# Side chains at the interface of a minibinder and an SseB domain protein

The target was an SseB protein N-terminal domain-containing protein from Cyanobacteriota.

Target sequence: MDIEKQIQTLIDEAPDQTTGQAISLVAPLLKEIAGQLPRQLYYVVQSLGQGWVMTTLRGRQDPKTTKTVVYAYPSLEAAAASAADNPQMMALPHPSTHLLFQLLSLKQLDSIIFMQVKGKGQGIEVPRTMLEQVMRAQLQQLKEKGEPPADIA

Starting minibinder: SVNLKPFYEHFIERFIEILTGEGAADLAFESDEDGRELRIYNAETYEVVAIFLFDPEKNTLTRIQ

In silico complex, binder last:
């Protein structure tokens, strides 16, 4: 499913027009970041009925510094291998823009690591705070364009 | 397919937090039927925190209060 159709689905399934319009405002950010990913579909391991499997990483220089991540795998086989035959786990497909939308929506999740196909290099980390910083800057820019000059009488 | 319903609920809270710079725990919002005006207020005091207008044609947002 191409990125434009992924975004349209996200907007069309919003529960109200306000949420749909808010998604439309952030859609350029989601498309830009997703366009940098090598895949349009990734697999995430999920527990039955409870959501994504999250991993806590500890800092090499400071073990008290932790980061909570989710791994997104480029294939069902790669995701299934990470689940290690746990019958309470399943790997489900997610459009790349929907993963970024979910990342932006969850405070408890720090990053998604988009895994590469074996031999294609390191995973691509997308931090939630980076998405938030870019979104804040873009929304501030849009707000300034609509705001009347201070000396208008 | 994946159920996105709870993420939509969390997203609008995050969106409001980013727009206002305030935590969503005590915020509420309402909008008109067309989804053009977003009114954000304190859920306990009913004090208006911010009012925004969406322009779907230009894909823009303007703060008017």
């Amino acid at each position: 499913m191409d990125i434009e159709k992924q975004i349209q689905t996200l907007i069309d399934e919003a529960p109200d027009q306000t949420t749909g319009q808010a998604i439309s405002l952030v859609a350029p950010l989601l498309k830009e970041i997703a366009g940098q990913l090598p895949r349009q579909l990734y697999y995430v391991v999920q527990s039955l009925g409870q959501g994504w499997v999250m991993t806590t990483l500890r800092g090499r220089q400071d073990p008290k510094t932790t980061k909570t991540v989710v791994y997104a795998y480029p294939s069902l086989e790669a995701a299934a291998a990470s689940a290690a035959d746990n019958p309470q786990m399943m790997a489900l497909p997610h459009p790349s823009t929907h993963l970024l939308f979910q990342l932006l929506s969850l405070k408890q999740l720090d990053s998604i690591i988009f895994m590469q196909v074996k031999g294609k290099g390191q995973g691509i980390e997308v931090p939630r705070t980076m998405l938030e910083q870019v979104m804040r800057a873009q929304l501030q820019q849009l707000k300034e364009k609509g705001e009347p000059p201070a000396d208008i009488a | 397919s994946v159920n996105l319903k709870p993420f939509y609920e969390h997203f609008i809270e995050r969106f409001i937090e980013i727009l206002t710079g305030e935590g969503a725990a005590d915020l509420a919002f309402e909008s008109d039927e067309d989804g053009r005006e977003l009114r954000i207020y304190n859920a306990e005091t009913y004090e208006v925190v911010a009012i925004f207008l969406f322009d779907p044609e230009k894909n823009t947002l303007t703060r008017i209060q």

All structures and binding outcomes here were predicted by a computer model that assessed the interface, and none was measured.

## The binder's helix and its flanking contacts

The first mutant, F7H with I12H, was predicted to bind far worse than the starting design. The binder's Phe7 had rested against target Phe101, Gln102, Ser105 and Leu106. His7 kept those neighbours and added hydrogen bonds to Gln102 and Ser105, while His12 only grazed target Thr19. The new bonds probably could not repay the cost of putting polar rings where hydrophobic side chains had been, although either replacement could have been responsible.

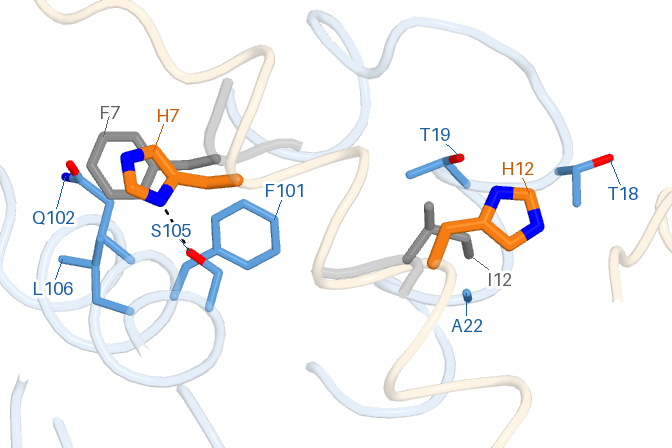
F7H and I12H near target Thr19, Ala22, Phe101, Gln102 and Ser105, with old side chains in gray, new ones in orange and target residues in blue. Each close-up shows one of several predicted models, with close polar atoms joined by dashes; the discussion ignores those that don't recur across predictions.

Combining H10N, F11I and T62D had a strongly negative predicted effect, and the mutant could not be placed reliably on the target. The binder's Phe11 had occupied a hydrophobic patch formed by target Ala22, Ile23, Val26, Phe101 and Leu104, whereas His10 and Thr62 had met only target Ser105 and Gly146, respectively. A smaller isoleucine underfilling that patch was the likeliest cause.

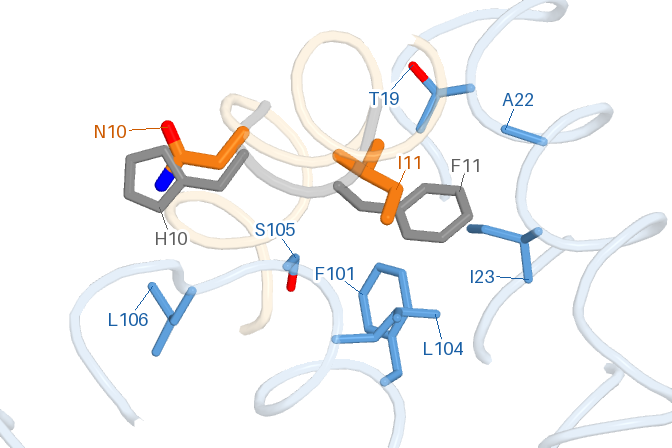
F11I and H10N beside target Ala22, Ile23, Phe101, Leu104 and Ser105.

With V2I and T62E, predicted affinity stayed about level, so the starting design remained the current lead. Binder Ile2 lay against target His94 just as valine had, and binder position 62 exchanged target Gly146 for Lys145. Bringing a glutamate next to that lysine gave no evident advantage.

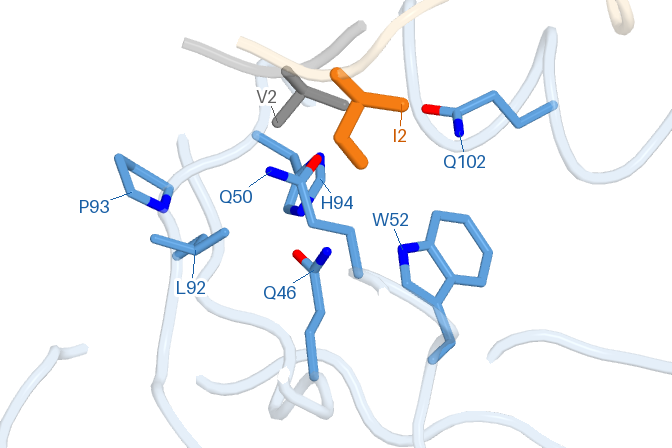
V2I among target Gln46, Trp52, Leu92 and His94.

The pair I12M and L61I was predicted to boost binding, and this mutant became the current lead. The binder's Ile12 had only skimmed target Thr18, Thr19 and Ala22, but the longer, flexible methionine settled against Thr19 and Ala22. Binder Ile61 preserved the contact with target Leu25, and binder Ser31 gained packing against target Thr18. Methionine's reach seemed the better explanation, though the two replacements were not tested separately.

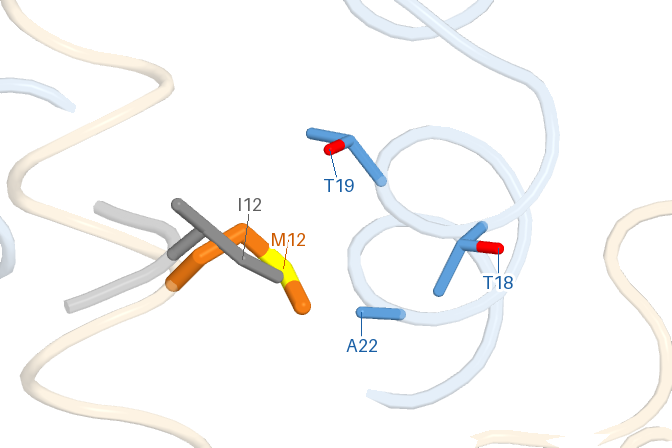
I12M next to target Thr18, Thr19 and Ala22.

A mutant carrying S1A, F15Y and E33K came out behind the current lead in the prediction. Binder positions 1 and 33 had little or no contact before or after. Tyr15 retained the phenylalanine's partners, target Ala22, Leu25 and Leu139, and added Met135, but its hydroxyl may have been poorly suited to such nonpolar surroundings. Contacts also shifted elsewhere: some appeared, while binder Leu19 left target Leu139 and binder Ser31 lost its hydrogen bond to target Thr18.

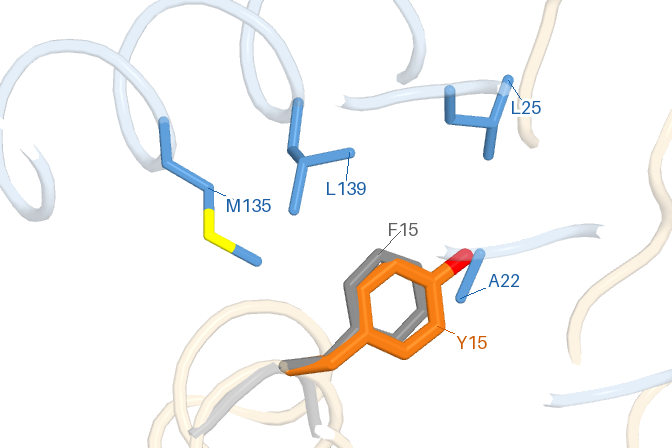
F15Y with target Ala22, Leu25, Met135 and Leu139.

For Y8I, M12I and L19Q together, predicted affinity fell steeply, and no dependable bound structure emerged. The binder's Tyr8 had hydrogen-bonded to the backbone of target Leu10 and nestled among Leu10, Glu13, Ala14, Pro15, Thr19, Ile23 and Phe101. Isoleucine offered neither the ring nor the hydroxyl for that site. The mutant also gave up Met12 and put a polar glutamine where binder Leu19 had met target Leu139, so several losses may have added up.

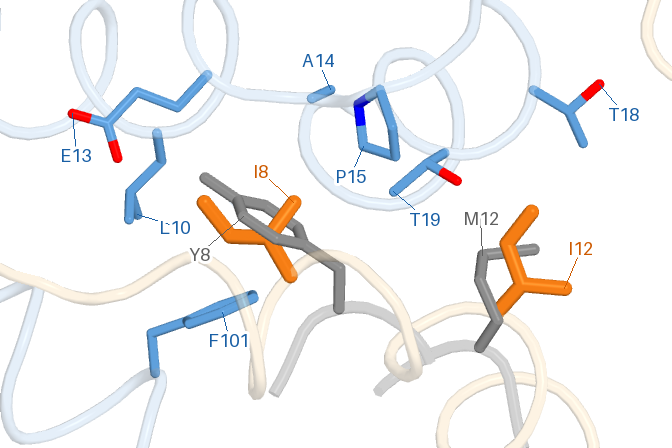
Y8I and M12I around target Leu10, Glu13, Pro15, Thr19 and Phe101.

## The strands and the helix face beside them

Replacing three strand residues through F52W, T60I and T62E was predicted to diminish binding greatly. Binder Trp52 still met target Lys143, Ile60 reached target Lys145 and Gly146, and Glu62 only brushed Gly146. Meanwhile, binder Asn59 lost its hydrogen bonds to target Ser24, and binder Phe54 left target Ala22. Since T62E had been tolerated earlier, the bulkier residues at 52 and 60 were the stronger suspects, perhaps because they shifted the sheet.

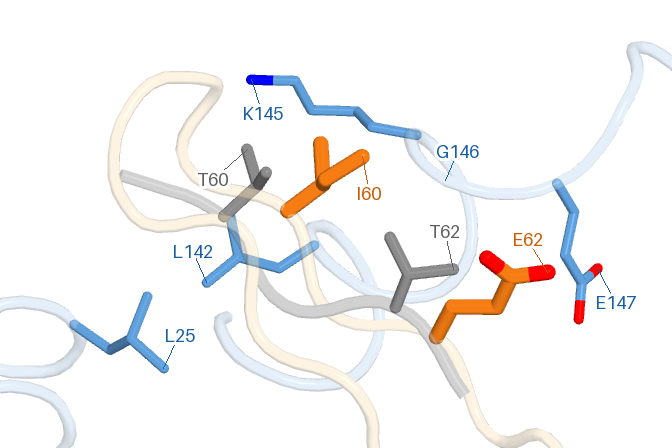
T60I and T62E near target Leu25, Leu142, Lys145 and Gly146.

F7L paired with M12S came out far behind in the prediction. Binder Leu7 kept a backbone hydrogen bond to target Ser105 and touched Phe101 and Gln102, but no longer packed against Ser105 or Leu106. The short Ser12 lost target Ala22 and scarcely reached Thr19. Binder Phe11 also slipped away from target Leu104, which suggested looser packing along the helix, with the share due to each replacement unknown.

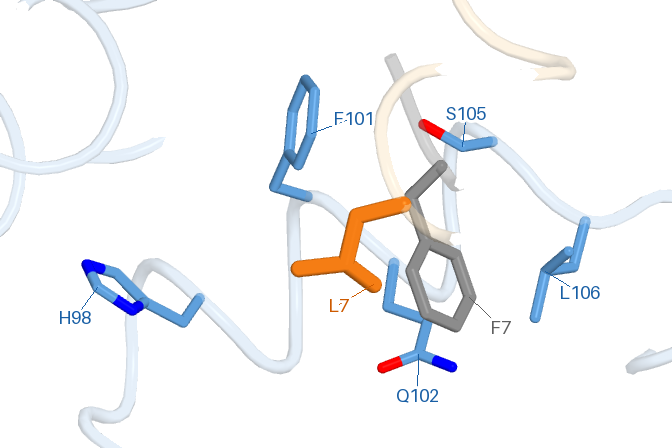
F7L beside target His98, Phe101, Gln102, Ser105 and Leu106.

The predicted effect of Y8L, I18D and N59S was strongly negative, and the model found no convincing way to dock the mutant. Leucine could not reproduce the hydrogen bond from binder Tyr8 to target Leu10. Aspartate introduced a charge where binder Ile18 had leaned on target Met135 and Arg136, and serine shortened the side chain that had bonded to target Ser24. Any of these could have contributed.

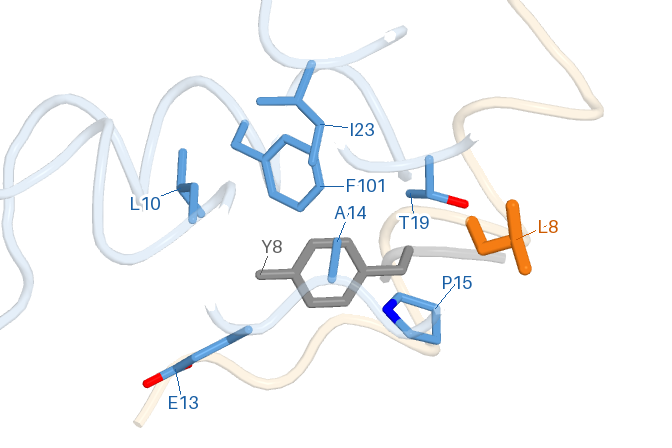
Y8L, with the mutant overlaid on the earlier design's pose, among target Leu10, Glu13, Pro15, Ile23 and Phe101.

The mutant with D34L, F52M and N59S was predicted to bind worse. Binder position 34 stayed at the fringe of target Gln17, while Met52 lost the contact that phenylalanine had made with target Lys143. Ser59 made no hydrogen bonds to target Ser24 and hardly reached Leu25. Reduced contact from the strands was a plausible explanation.

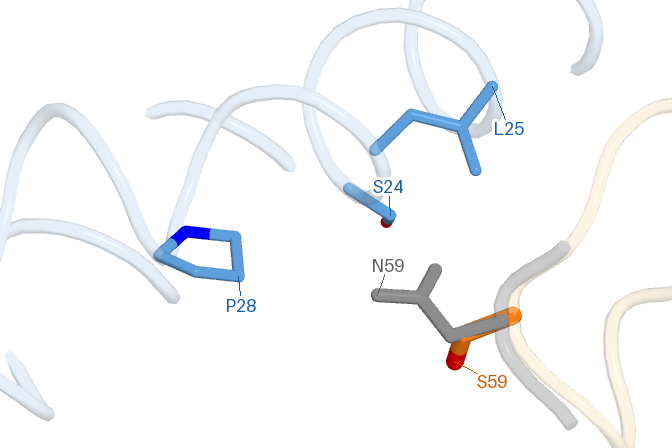
N59S alongside target Ser24, Leu25 and Pro28.

## The rim and centre of the helix contact

V2I together with H10G left predicted binding essentially unchanged, and neither was carried forward. Binder Ile2 again sat against target His94, while Gly10 gave up most of the histidine's contact with target Ser105. That contact appeared to matter little, since even glycine, which generally destabilizes helices, was tolerated.

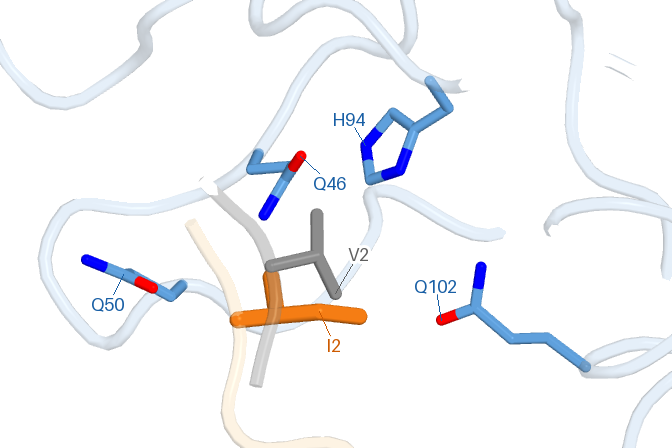
V2I near target Gln46, Gln50, His94 and Gln102.

When Y8S, R14Q and G35S were combined, predicted affinity dropped sharply. Of the broad site that binder Tyr8 had filled, Ser8 reached only target Pro15, and the hydrogen bond to target Leu10 vanished. A hydroxyl on a short side chain was apparently no substitute for tyrosine. Binder Gln14 traded proximity to the positive target Lys107 for a hydrogen bond to Glu132 and contact with Met135, and binder position 35 had been marginal anyway, leaving Y8S the probable cause.

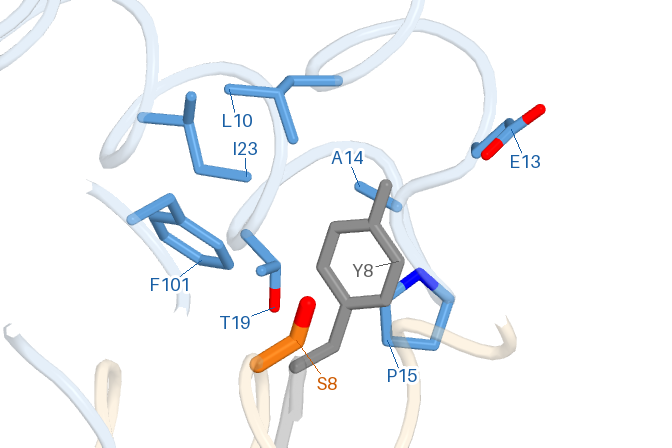
Y8S among target Leu10, Glu13, Ala14, Pro15, Ile23 and Phe101.

L4D, H10N and F15H were together predicted to diminish binding by a wide margin. Binder Leu4 had lain against target His98 and Gln102, whereas Asp4 found no lasting partner. Asn10 still touched target Ser105, and His15 kept target Ala22 and Leu139 while exchanging Leu25 for Met135. Given the tolerance at position 10, the added polarity at binder positions 4 and 15 was the more likely problem.

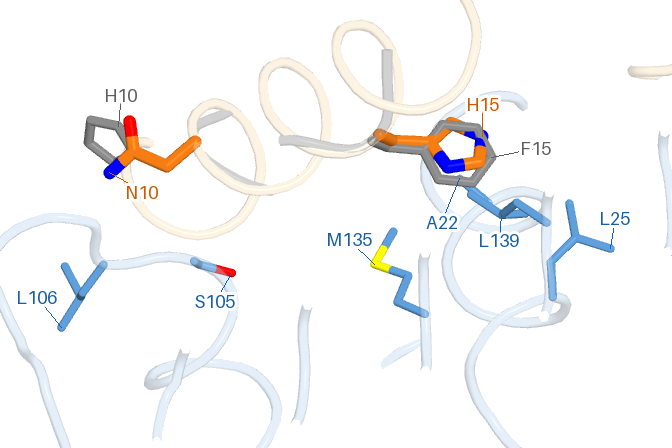
F15H and H10N with target Ala22, Leu25, Ser105, Met135 and Leu139.

The combination of H10L, I18R and N59H came out roughly even with the current lead in the prediction and was not kept. Binder Leu10 maintained contact with target Ser105. Arg18 still lay along target Met135 and Arg136 and formed a salt bridge with Glu132, possibly offset by repulsion from Arg136. His59 lost the hydrogen bonds to target Ser24 but touched Leu25 and Leu142, suggesting that packing could stand in for those bonds.

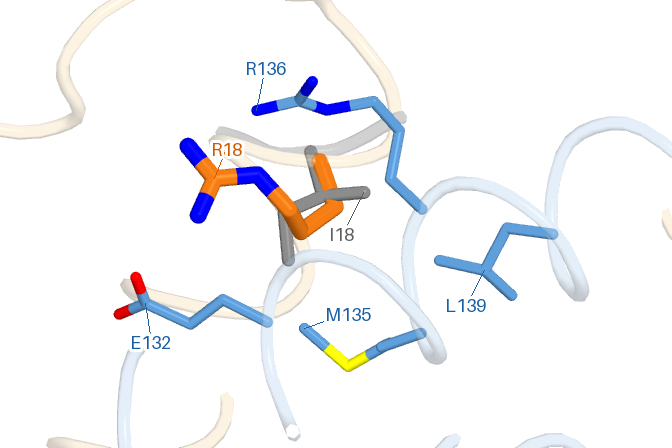
I18R beside target Glu132, Met135, Arg136 and Leu139.

A mutant bearing F11S, F15I and G35T was predicted to bind much worse, with no trustworthy bound arrangement. Between them, the binder's Phe11 and Phe15 had covered target Ala22, Ile23, Leu25, Val26, Phe101, Leu104 and Leu139. Removing both rings probably emptied the hydrophobic centre of the interface, although an effect of replacing the loop glycine could not be excluded.

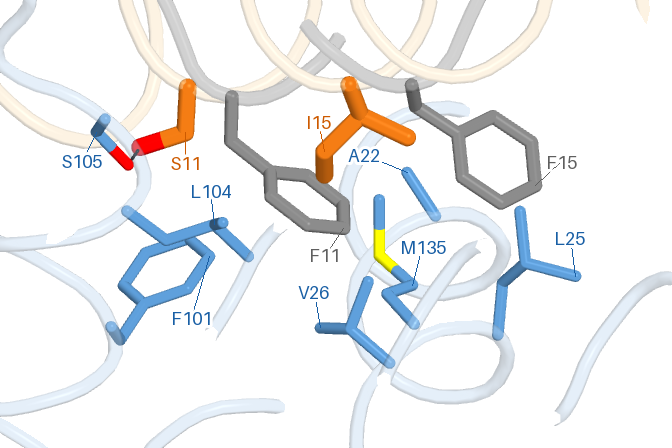
F11S and F15I facing target Ala22, Leu25, Val26, Phe101 and Leu104.

## Around target Leu25, Phe101 and Met135

With F7I and F54L, predicted affinity rose, and both replacements joined I12M and L61I in the current lead. Binder Ile7 contacted target Phe101, Gln102, Ser105 and Leu106, retaining packing that leucine had lost while avoiding histidine's polarity. The smaller Leu54 kept target Gln21 and Leu25 but released Thr18 and Ala22. The backbones of binder Asp34 and Gly35 gained hydrogen bonds to target Gln21 and Thr18, respectively, and binder Phe29 met Thr18. Despite some losses elsewhere, the pair may have let that loop settle closer.

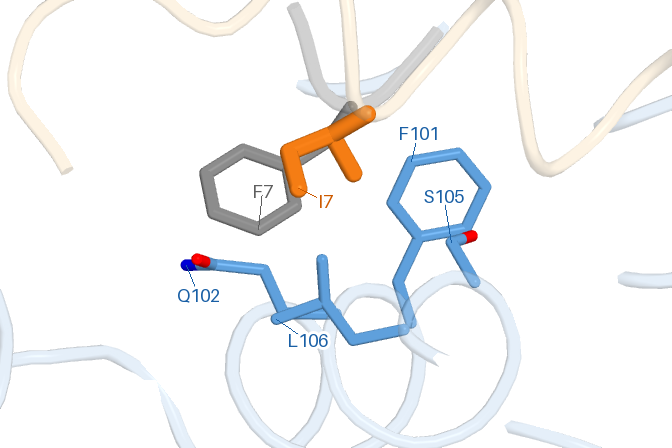
F7I against target Phe101, Gln102, Ser105 and Leu106.

Adding R14L, N59M and I64L had a positive predicted effect, and all three were carried forward. Binder Arg14 had formed a salt bridge with target Glu132, but it also sat near the positive Lys107, Arg128 and Arg136. Leu14 removed that crowding of like charges and rested on target Glu132 and Met135. Binder Asn59 had only glancing contacts by this stage, whereas Met59 lay against target Leu25, Pro28 and Leu142. Position 64 stayed out of contact, so the gain probably came from 14, 59 or both.

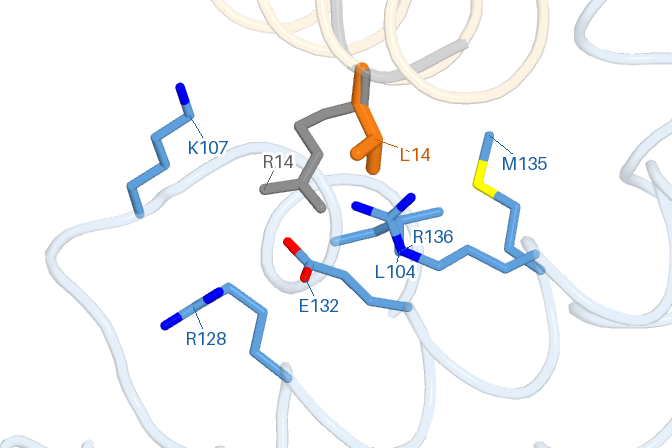
R14L among target Lys107, Arg128, Glu132, Met135 and Arg136.

V2E, L19K and F52Y put the resulting mutant behind the current lead in the prediction. Binder Leu19 had packed against target Leu139 and Lys143, with a backbone hydrogen bond to the latter, but Lys19 merely grazed target Leu139 and Glu144. Binder positions 2 and 52 lost contacts that were already faint. The loss of hydrophobic packing at 19, perhaps compounded by a positive charge near target Lys143, was the simplest reading.

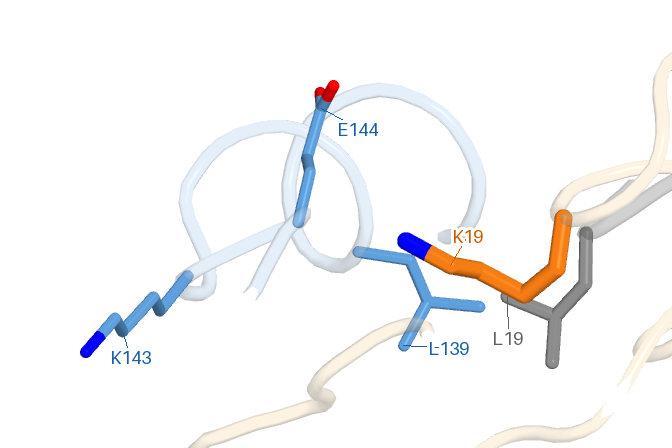
L19K near target Leu139, Lys143 and Glu144.

## What this target wants from a binder

The best design overall carried F7I, I12M, R14L, F54L, N59M, L61I and I64L, and it was predicted to bind far better than the starting design.

Final sequence: SVNLKPIYEHFMELFIEILTGEGAADLAFESDEDGRELRIYNAETYEVVAIFLLDPEKMTITRLQ

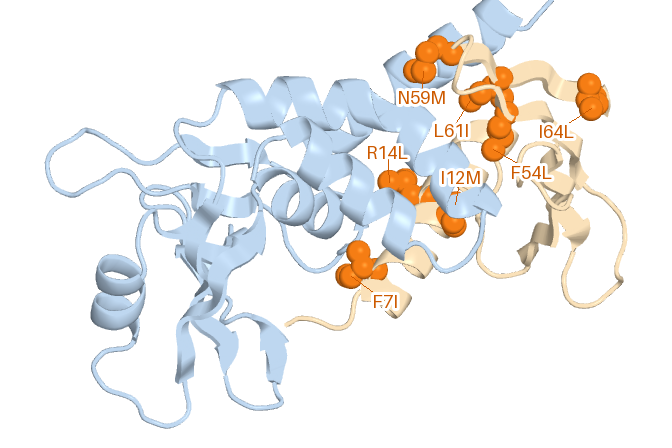
The whole final complex, with the target in pale blue, the binder in pale orange and side chains that differ from the start as orange spheres.

The predictions favored a binder helix with three aromatic anchors: Tyr8 bonded to the backbone of target Leu10, Phe11 against target Ile23, Val26 and Phe101, and Phe15 between target Ala22 and Leu139. Around them, they favored nonpolar side chains of suitable shape and reach: Leu4 at target Gln102, Ile7 at Phe101 and Leu106, Met12 at Thr19 and Ala22, Leu14 and Ile18 at Met135, and Leu19 at Leu139. On the binder's strands, the preferred combination was Leu54, Met59 and Ile61 gathered around target Leu25, with the latter two also reaching Leu142.

Binder positions 2, 10, 18 and 62 accepted some replacements without a predicted gain. The changes to avoid, by these predictions, were shrinking the aromatic anchors, putting polar or charged residues at 4, 7, 12, 15 or 19, shortening 59 to serine, and replacing Phe52. Every mutant combined replacements, so these preferences for single positions remained inferences. Overall, well-fitted hydrophobic packing accompanied predicted gains more consistently than new side-chain hydrogen bonds or salt bridges did.